The target was ferredoxin from Neobacillus cucumis.

Target sequence: MTKKFTIVDRDTCIACGACFVSAPEVFEYDDDGISFVYLDKNQGNVEIPEESIEDVIEAYDGCPSGSIKISNEPFNSDPGKFE

Starting minibinder sequence: GKRSRAARAAARRAARYREAEEFFRRMDPEEVRELVEHFIRIHRRRREKLSRRNQRLVDEEIRAKREFRDTGRVPEEYLSLLYRIMQYYIRRNR

A model of the two together, with the target as the first chain:
Amino acid sequence: MTKKFTIVDRDTCIACGACFVSAPEVFEYDDDGISFVYLDKNQGNVEIPEESIEDVIEAYDGCPSGSIKISNEPFNSDPGKFE
Amino acid sequence: GKRSRAARAAARRAARYREAEEFFRRMDPEEVRELVEHFIRIHRRRREKLSRRNQRLVDEEIRAKREFRDTGRVPEEYLSLLYRIMQYYIRRNR
Repeated sequence: MTKKFTIVDRDTCIACGACFVSAPEVFEYDDDGISFVYLDKNQGNVEIPEESIEDVIEAYDGCPSGSIKISNEPFNSDPGKFE
Repeated sequence: GKRSRAARAAARRAARYREAEEFFRRMDPEEVRELVEHFIRIHRRRREKLSRRNQRLVDEEIRAKREFRDTGRVPEEYLSLLYRIMQYYIRRNR
């Protein structure tokens, strides 16, 4: 069983809303339209709920700027940690 | 397996598009215009802080929203996206 974590690179997000559409239980966007992982205020340290994993993968695949990151390890608030 | 998964995915896309069509058909056109213009302003503010590559992506988003505002035309996938963003925005600002 592999844990999965996700985070938004808020420096590259273009405010398109696609990730929220794909995974509304995981992503939210702020007043400037910039996405973030709601679960832990974008720290990337909370395991993605099992029921949301496919939706988060869809968000990852559909992000035009590549700002959604997925890993099997916690991000510790660093979207570039595994790049 | 795969054919069944593909069929369910297609059904979800069709349902999302039908909901979006219904929403925009019933909504006050002026309210739709105001919401679209609000999202365009968000894109413009964001644009200033992005790389040149991501500025081009934002410009595509603005162009699509302007085309929708002015003609009512966009690809089905984009209509569904606009619908869900507007619903979220409306809910959040209650």

Every structure and binding outcome described here was predicted computationally, and none was measured.

## Round 1: E61Q, R84V, I85L

In the starting binder, E61 on helix 3 lay against target C16. On helix 4, R84 touched target V21 and hydrogen-bonded to its backbone, while I85 rested on target G17. With E61Q, R84V and I85L, predicted affinity increased greatly, and this variant became the current lead.

Q61 kept the C16 contact, V84 settled against target G17 and Y29, and L85 made no lasting contact. Removing two charges beside a largely nonpolar surface may have helped, although no mutation was tested alone.

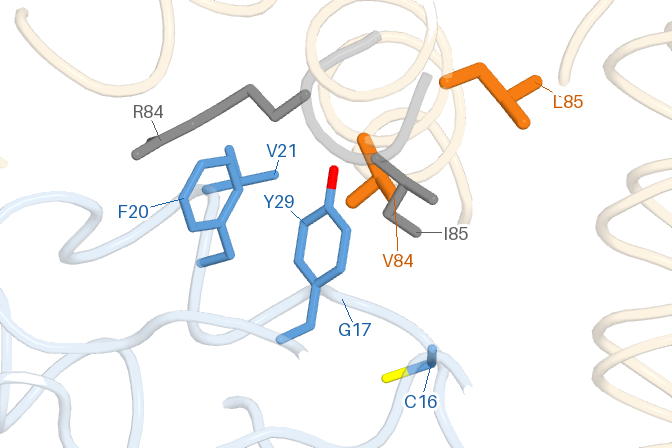
R84V and I85L near target G17, V21 and Y29, with the old binder overlaid on the new pose, old side chains in gray, new ones in orange and target residues in blue. Only one of the repeated predictions is pictured each time, with dashes for its possible hydrogen bonds; the text follows the consensus of the predictions, so the two can differ.

## Round 2: A6E, R45I, L50A

L50A shortened a loop residue that covered target T12 and I14. A6E and R45I replaced residues that only grazed the target, the former at E54 and E58, the latter at D32. The variant ranked far lower than the current lead.

None of the new residues held a contact. Lost hydrophobic cover over I14 was a plausible cause, as was placing a glutamate near acidic target residues.

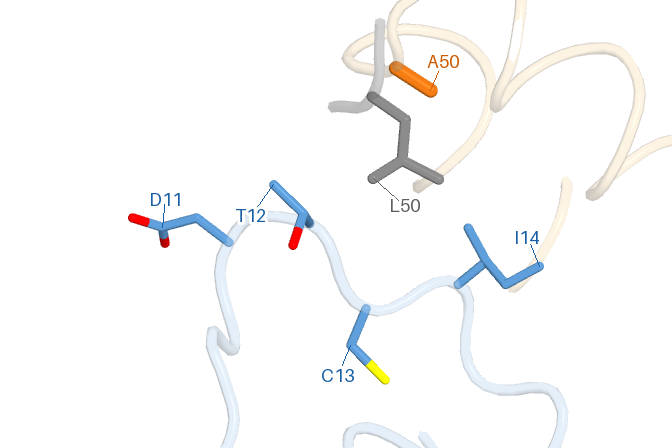
L50A beside target T12 and I14.

## Round 3: R16A

R16, on binder helix 1, hydrogen-bonded to the backbone of target V21 and S22 and leaned on P24. With R16A alone, the modelled interaction became much weaker.

Alanine scarcely reached V21, and binder A9, A10 and Y17 also lost contacts. The long, hydrogen-bonding arginine probably helped hold the whole helix in place.

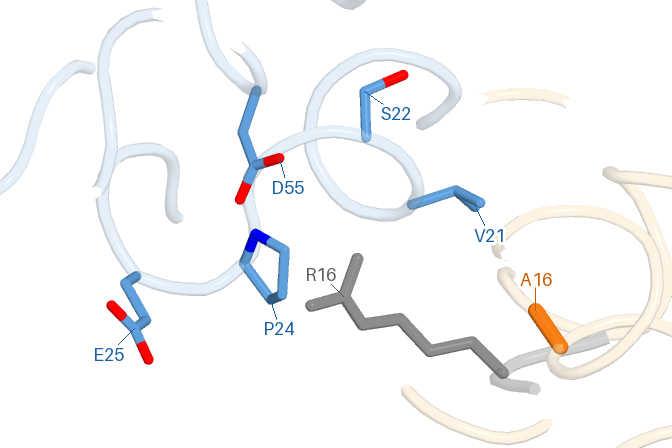
R16A near target V21, S22 and P24.

## Round 4: R46H, N54T, Q61M

R46H replaced a helix 2 arginine that bonded to the backbone of target R10, D11 and C13 and touched I34. On helix 3, N54T altered a residue that bonded to the target T12 backbone and touched I14, and Q61M changed the partner of target C16. The combination came out far behind in the prediction.

The binder could not be placed reliably, so its new contacts were unknown. Disrupted hydrogen bonding to the target loop was one possible explanation.

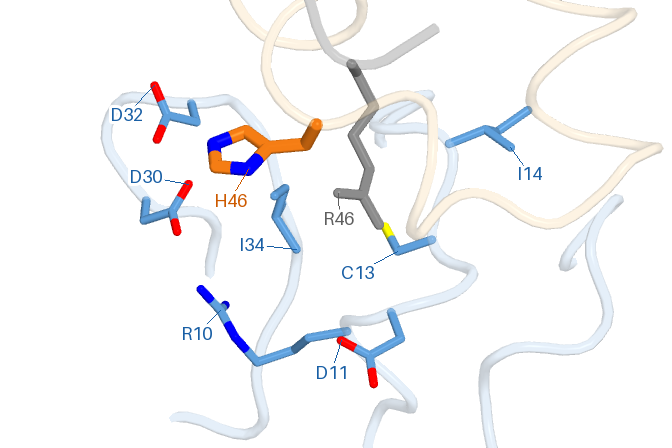
R46H overlaid on the earlier pose, near target R10, D11, C13 and I34.

## Round 5: L57Y

L57Y enlarged a helix 3 residue nestled against target I14, P64 and S65. This binder was predicted to bind much more weakly than the current lead.

Tyrosine touched the same residues, but helix 1 lost contacts with target S22, E54 and E58. Accommodating the bulkier ring may have disturbed the fit elsewhere.

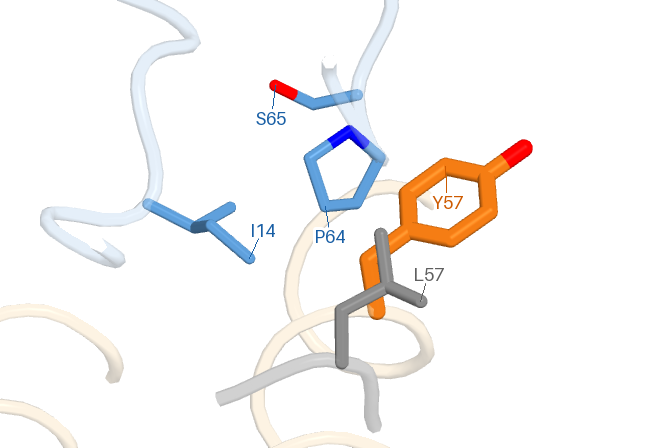
L57Y against target I14, P64 and S65.

## Round 6: A6L, V58M

Binder A6 brushed target E54 and E58, and V58 on helix 3 sat against target I14. Predicted affinity decreased sharply with A6L and V58M.

L6 found no stable partner. M58 still touched I14, but binder H43 lost its hydrogen bond to that residue's backbone. The longer methionine possibly crowded this site, though an effect of A6L could not be excluded.

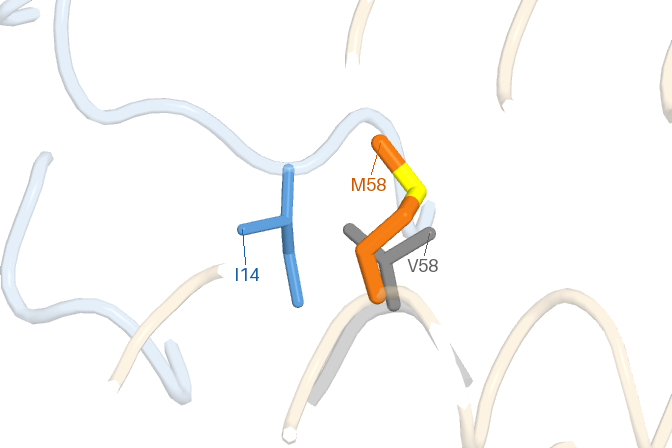
V58M beside target I14.

## Round 7: R13V, R16L, R53K

R13V replaced the salt-bridge partner of target E58, R16L the residue bonded to target V21 and S22, and R53K one that skimmed target P64. Together they ranked far below the current lead.

V13 and K53 held no contacts, and L16 hardly met V21. Nonpolar side chains cannot reproduce arginine's salt bridges or hydrogen bonds, which probably loosened helix 1.

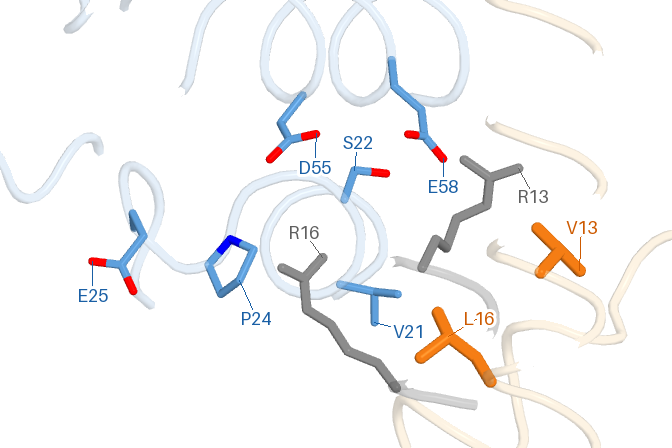
R16L and R13V near target V21, S22, P24 and E58.

## Round 8: A10V, R12Q, R46H

The backbone of binder A10 hydrogen-bonded to target E58, R12 paired with target D55, and R46 held the target backbone at R10, D11 and C13. A10V, R12Q and R46H made the modelled interaction far weaker.

V10 lost its contact, Q12 only brushed D55, and H46 bonded to the target D32 backbone while still touching I34. Histidine seemed too short to replace arginine, but the helix 1 losses may also have mattered.

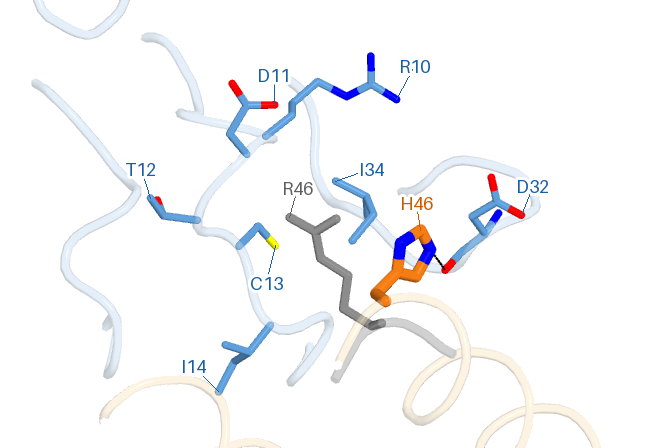
R46H among target R10, D11, C13, D32 and I34.

## Round 9: R16I

R16I placed a branched hydrophobic residue where arginine had engaged target V21, S22 and P24. Predicted affinity decreased steeply.

No dependable binding geometry emerged. As with alanine and leucine, the likely problem was a side chain unable to donate hydrogen bonds to the target backbone.

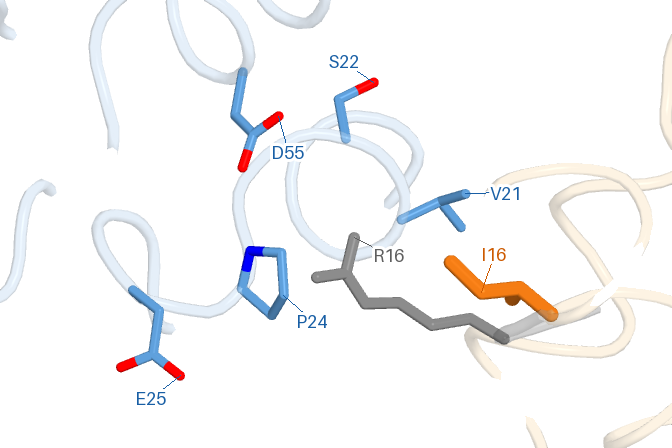
R16I with target V21, S22 and P24.

## Round 10: R12N, S80T

Binder R12 formed a salt bridge with target D55, and S80 on helix 4 touched target A18 and V21. With R12N and S80T, the design came out behind the current lead in the prediction.

N12 merely grazed target E58, T80 retained only V21, and binder R13 lost its salt bridge. Poorer charge pairing may have been responsible, despite a new bridge from binder R8 to target E54.

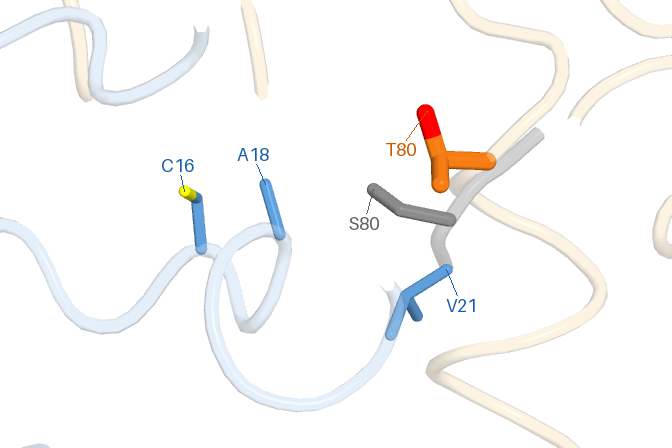
S80T near target C16, A18 and V21.

## Round 11: A9R, E37N, S80H

A9R changed a residue resting on target E54, E37N one with no regular contact, and S80H the neighbour of target A18 and V21. The variant was predicted to bind more weakly.

R9 formed salt bridges with target E54 and E58, and H80 kept the serine's partners. However, binder A10 and R16 lost hydrogen bonds to target E58 and S22, respectively, suggesting that the added bridges did not compensate for a disturbed helix 1.

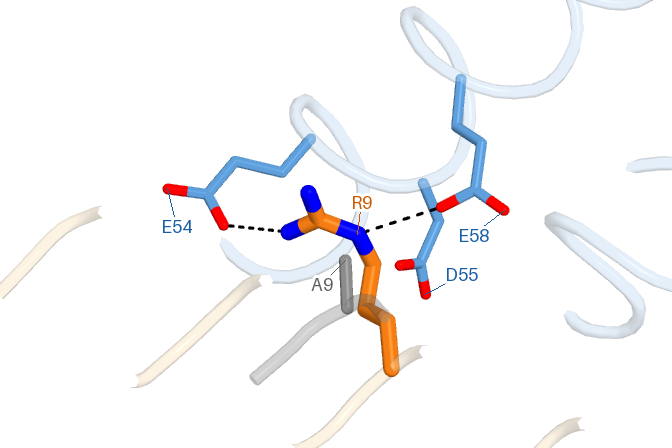
A9R near target E54, D55 and E58.

## Round 12: Y88H

In the current lead, Y88 on helix 4 made only glancing contact with target Y29. Y88H ranked higher and was carried forward.

H88 was linked to Y29 by a backbone hydrogen bond, while binder R91 lost contact with target F20. The smaller ring may have allowed a closer approach to this target strand.

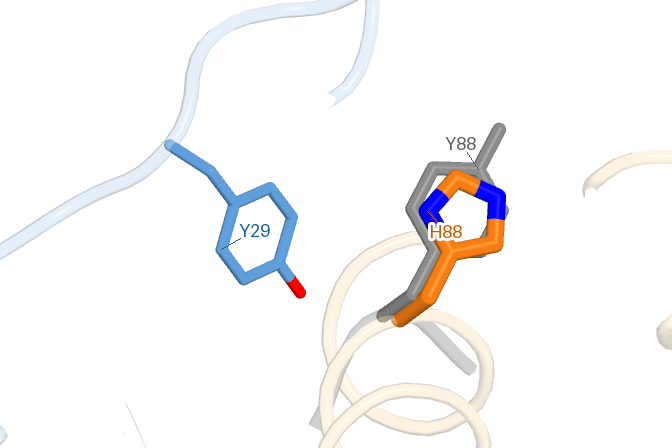
Y88H beside target Y29.

## Round 13: R45K, S80H

R45 on binder helix 2 scarcely reached target D32, while S80 lay against target A18 and V21. Predicted affinity increased with R45K and S80H, and both joined the current lead.

K45 formed a salt bridge with D32, and H80 added target C16 to its contacts. Either could explain the gain; S80H had also appeared in a lower-ranked combination and was never isolated.

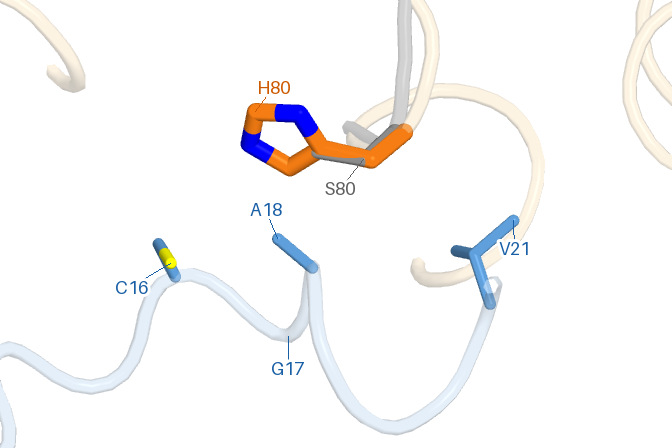
S80H against target C16, A18 and V21.

## Round 14: A9R, R53F

A9R enlarged the alanine lying on target E54, and R53F replaced a helix 3 residue at the fringe of target P64 and S65. The modelled interaction became weaker than that of the current lead.

Neither new residue held a contact. The binder shifted, and its R13 and R16 lost bonds to target E58 and V21, respectively. Both A9R variants were consistent with a preference for a small residue here, though neither isolated it.

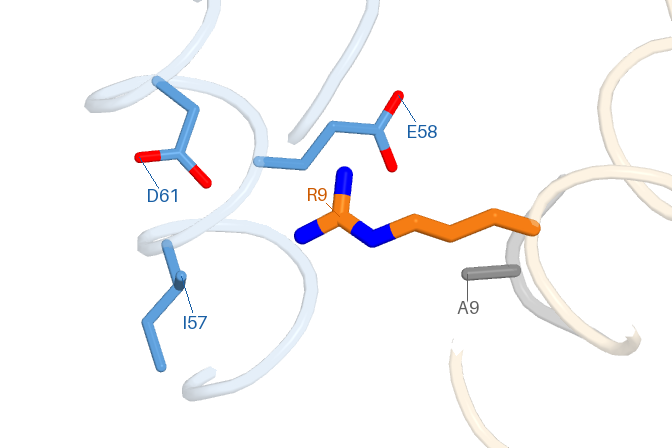
A9R near target I57, E58 and D61, with the old binder overlaid on the new pose.

## Round 15: M86L

M86L altered a helix 4 residue with no persistent target contact. Predicted affinity was essentially unchanged, and the mutation was not kept.

Leucine likewise stayed off the target. This conservative exchange appeared tolerable, despite some lost packing against target V21 and C16.

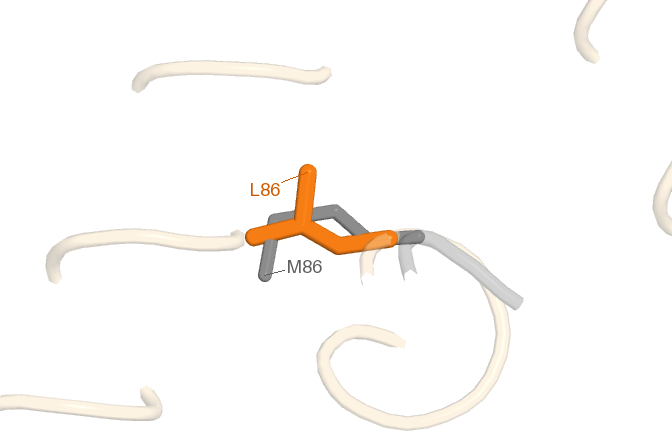
M86L, with no target residue close enough to show.

## Round 16: E31L

E31L made an acidic helix 2 residue hydrophobic at a position without sustained target contact. It came out behind the current lead in the prediction.

L31 also had no partner, yet the binder shifted and helix 1 lost contacts with target E54 and D55. Local contacts did not explain this effect.

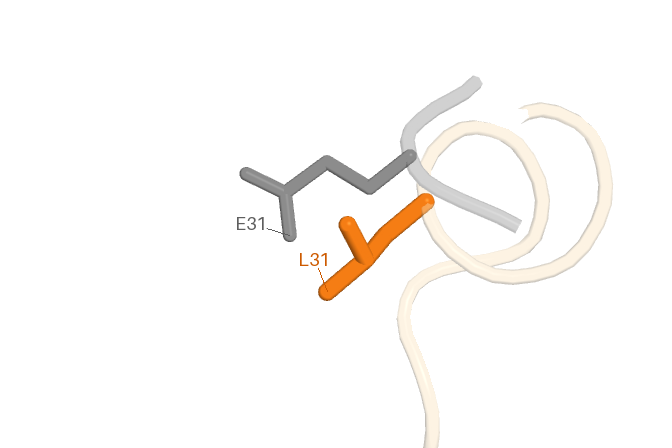
E31L, with no target residue within the view.

## The resulting design

The best design came from round 13. It carried R45K, E61Q, S80H, R84V, I85L and Y88H, ranked far higher than the starting binder, and had a confidently predicted interface.

Final sequence: GKRSRAARAAARRAARYREAEEFFRRMDPEEVRELVEHFIRIHRKRREKLSRRNQRLVDEQIRAKREFRDTGRVPEEYLHLLYVLMQHYIRRNR

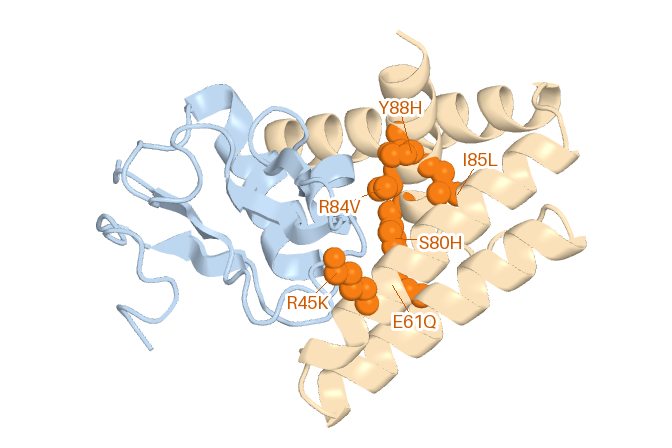
The final complex, with the target in pale blue, the binder in pale orange and the mutated side chains as orange spheres.

The predictions favored positive charges facing the target's acidic residues: binder R5, R12 and R13 paired with target E50, D55 and E58, binder K45 with target D32, and binder R91 with target E28. They also favored hydrogen-bond donors that reached the target backbone, especially arginine at binder position 16 and probably at 46, supported by H43 and N54.

Around target I14, the preferred designs kept moderately sized aliphatic residues at binder L50, L57 and V58. Binder Q61, H80, Y83, V84 and Q87 covered the target surface from C16 to V21 with largely uncharged side chains, and histidine was preferred to tyrosine at binder position 88.

The predictions argued most directly against nonpolar replacements for binder R16, tyrosine at 57 and leucine at 31. With less certainty, because the mutations came in groups, they also disfavored enlarging binder A6, A9, A10 or V58, shortening L50, and neutralizing R12 or R13. A new contact was generally of little predicted value when helix 1 lost its existing hold on the target.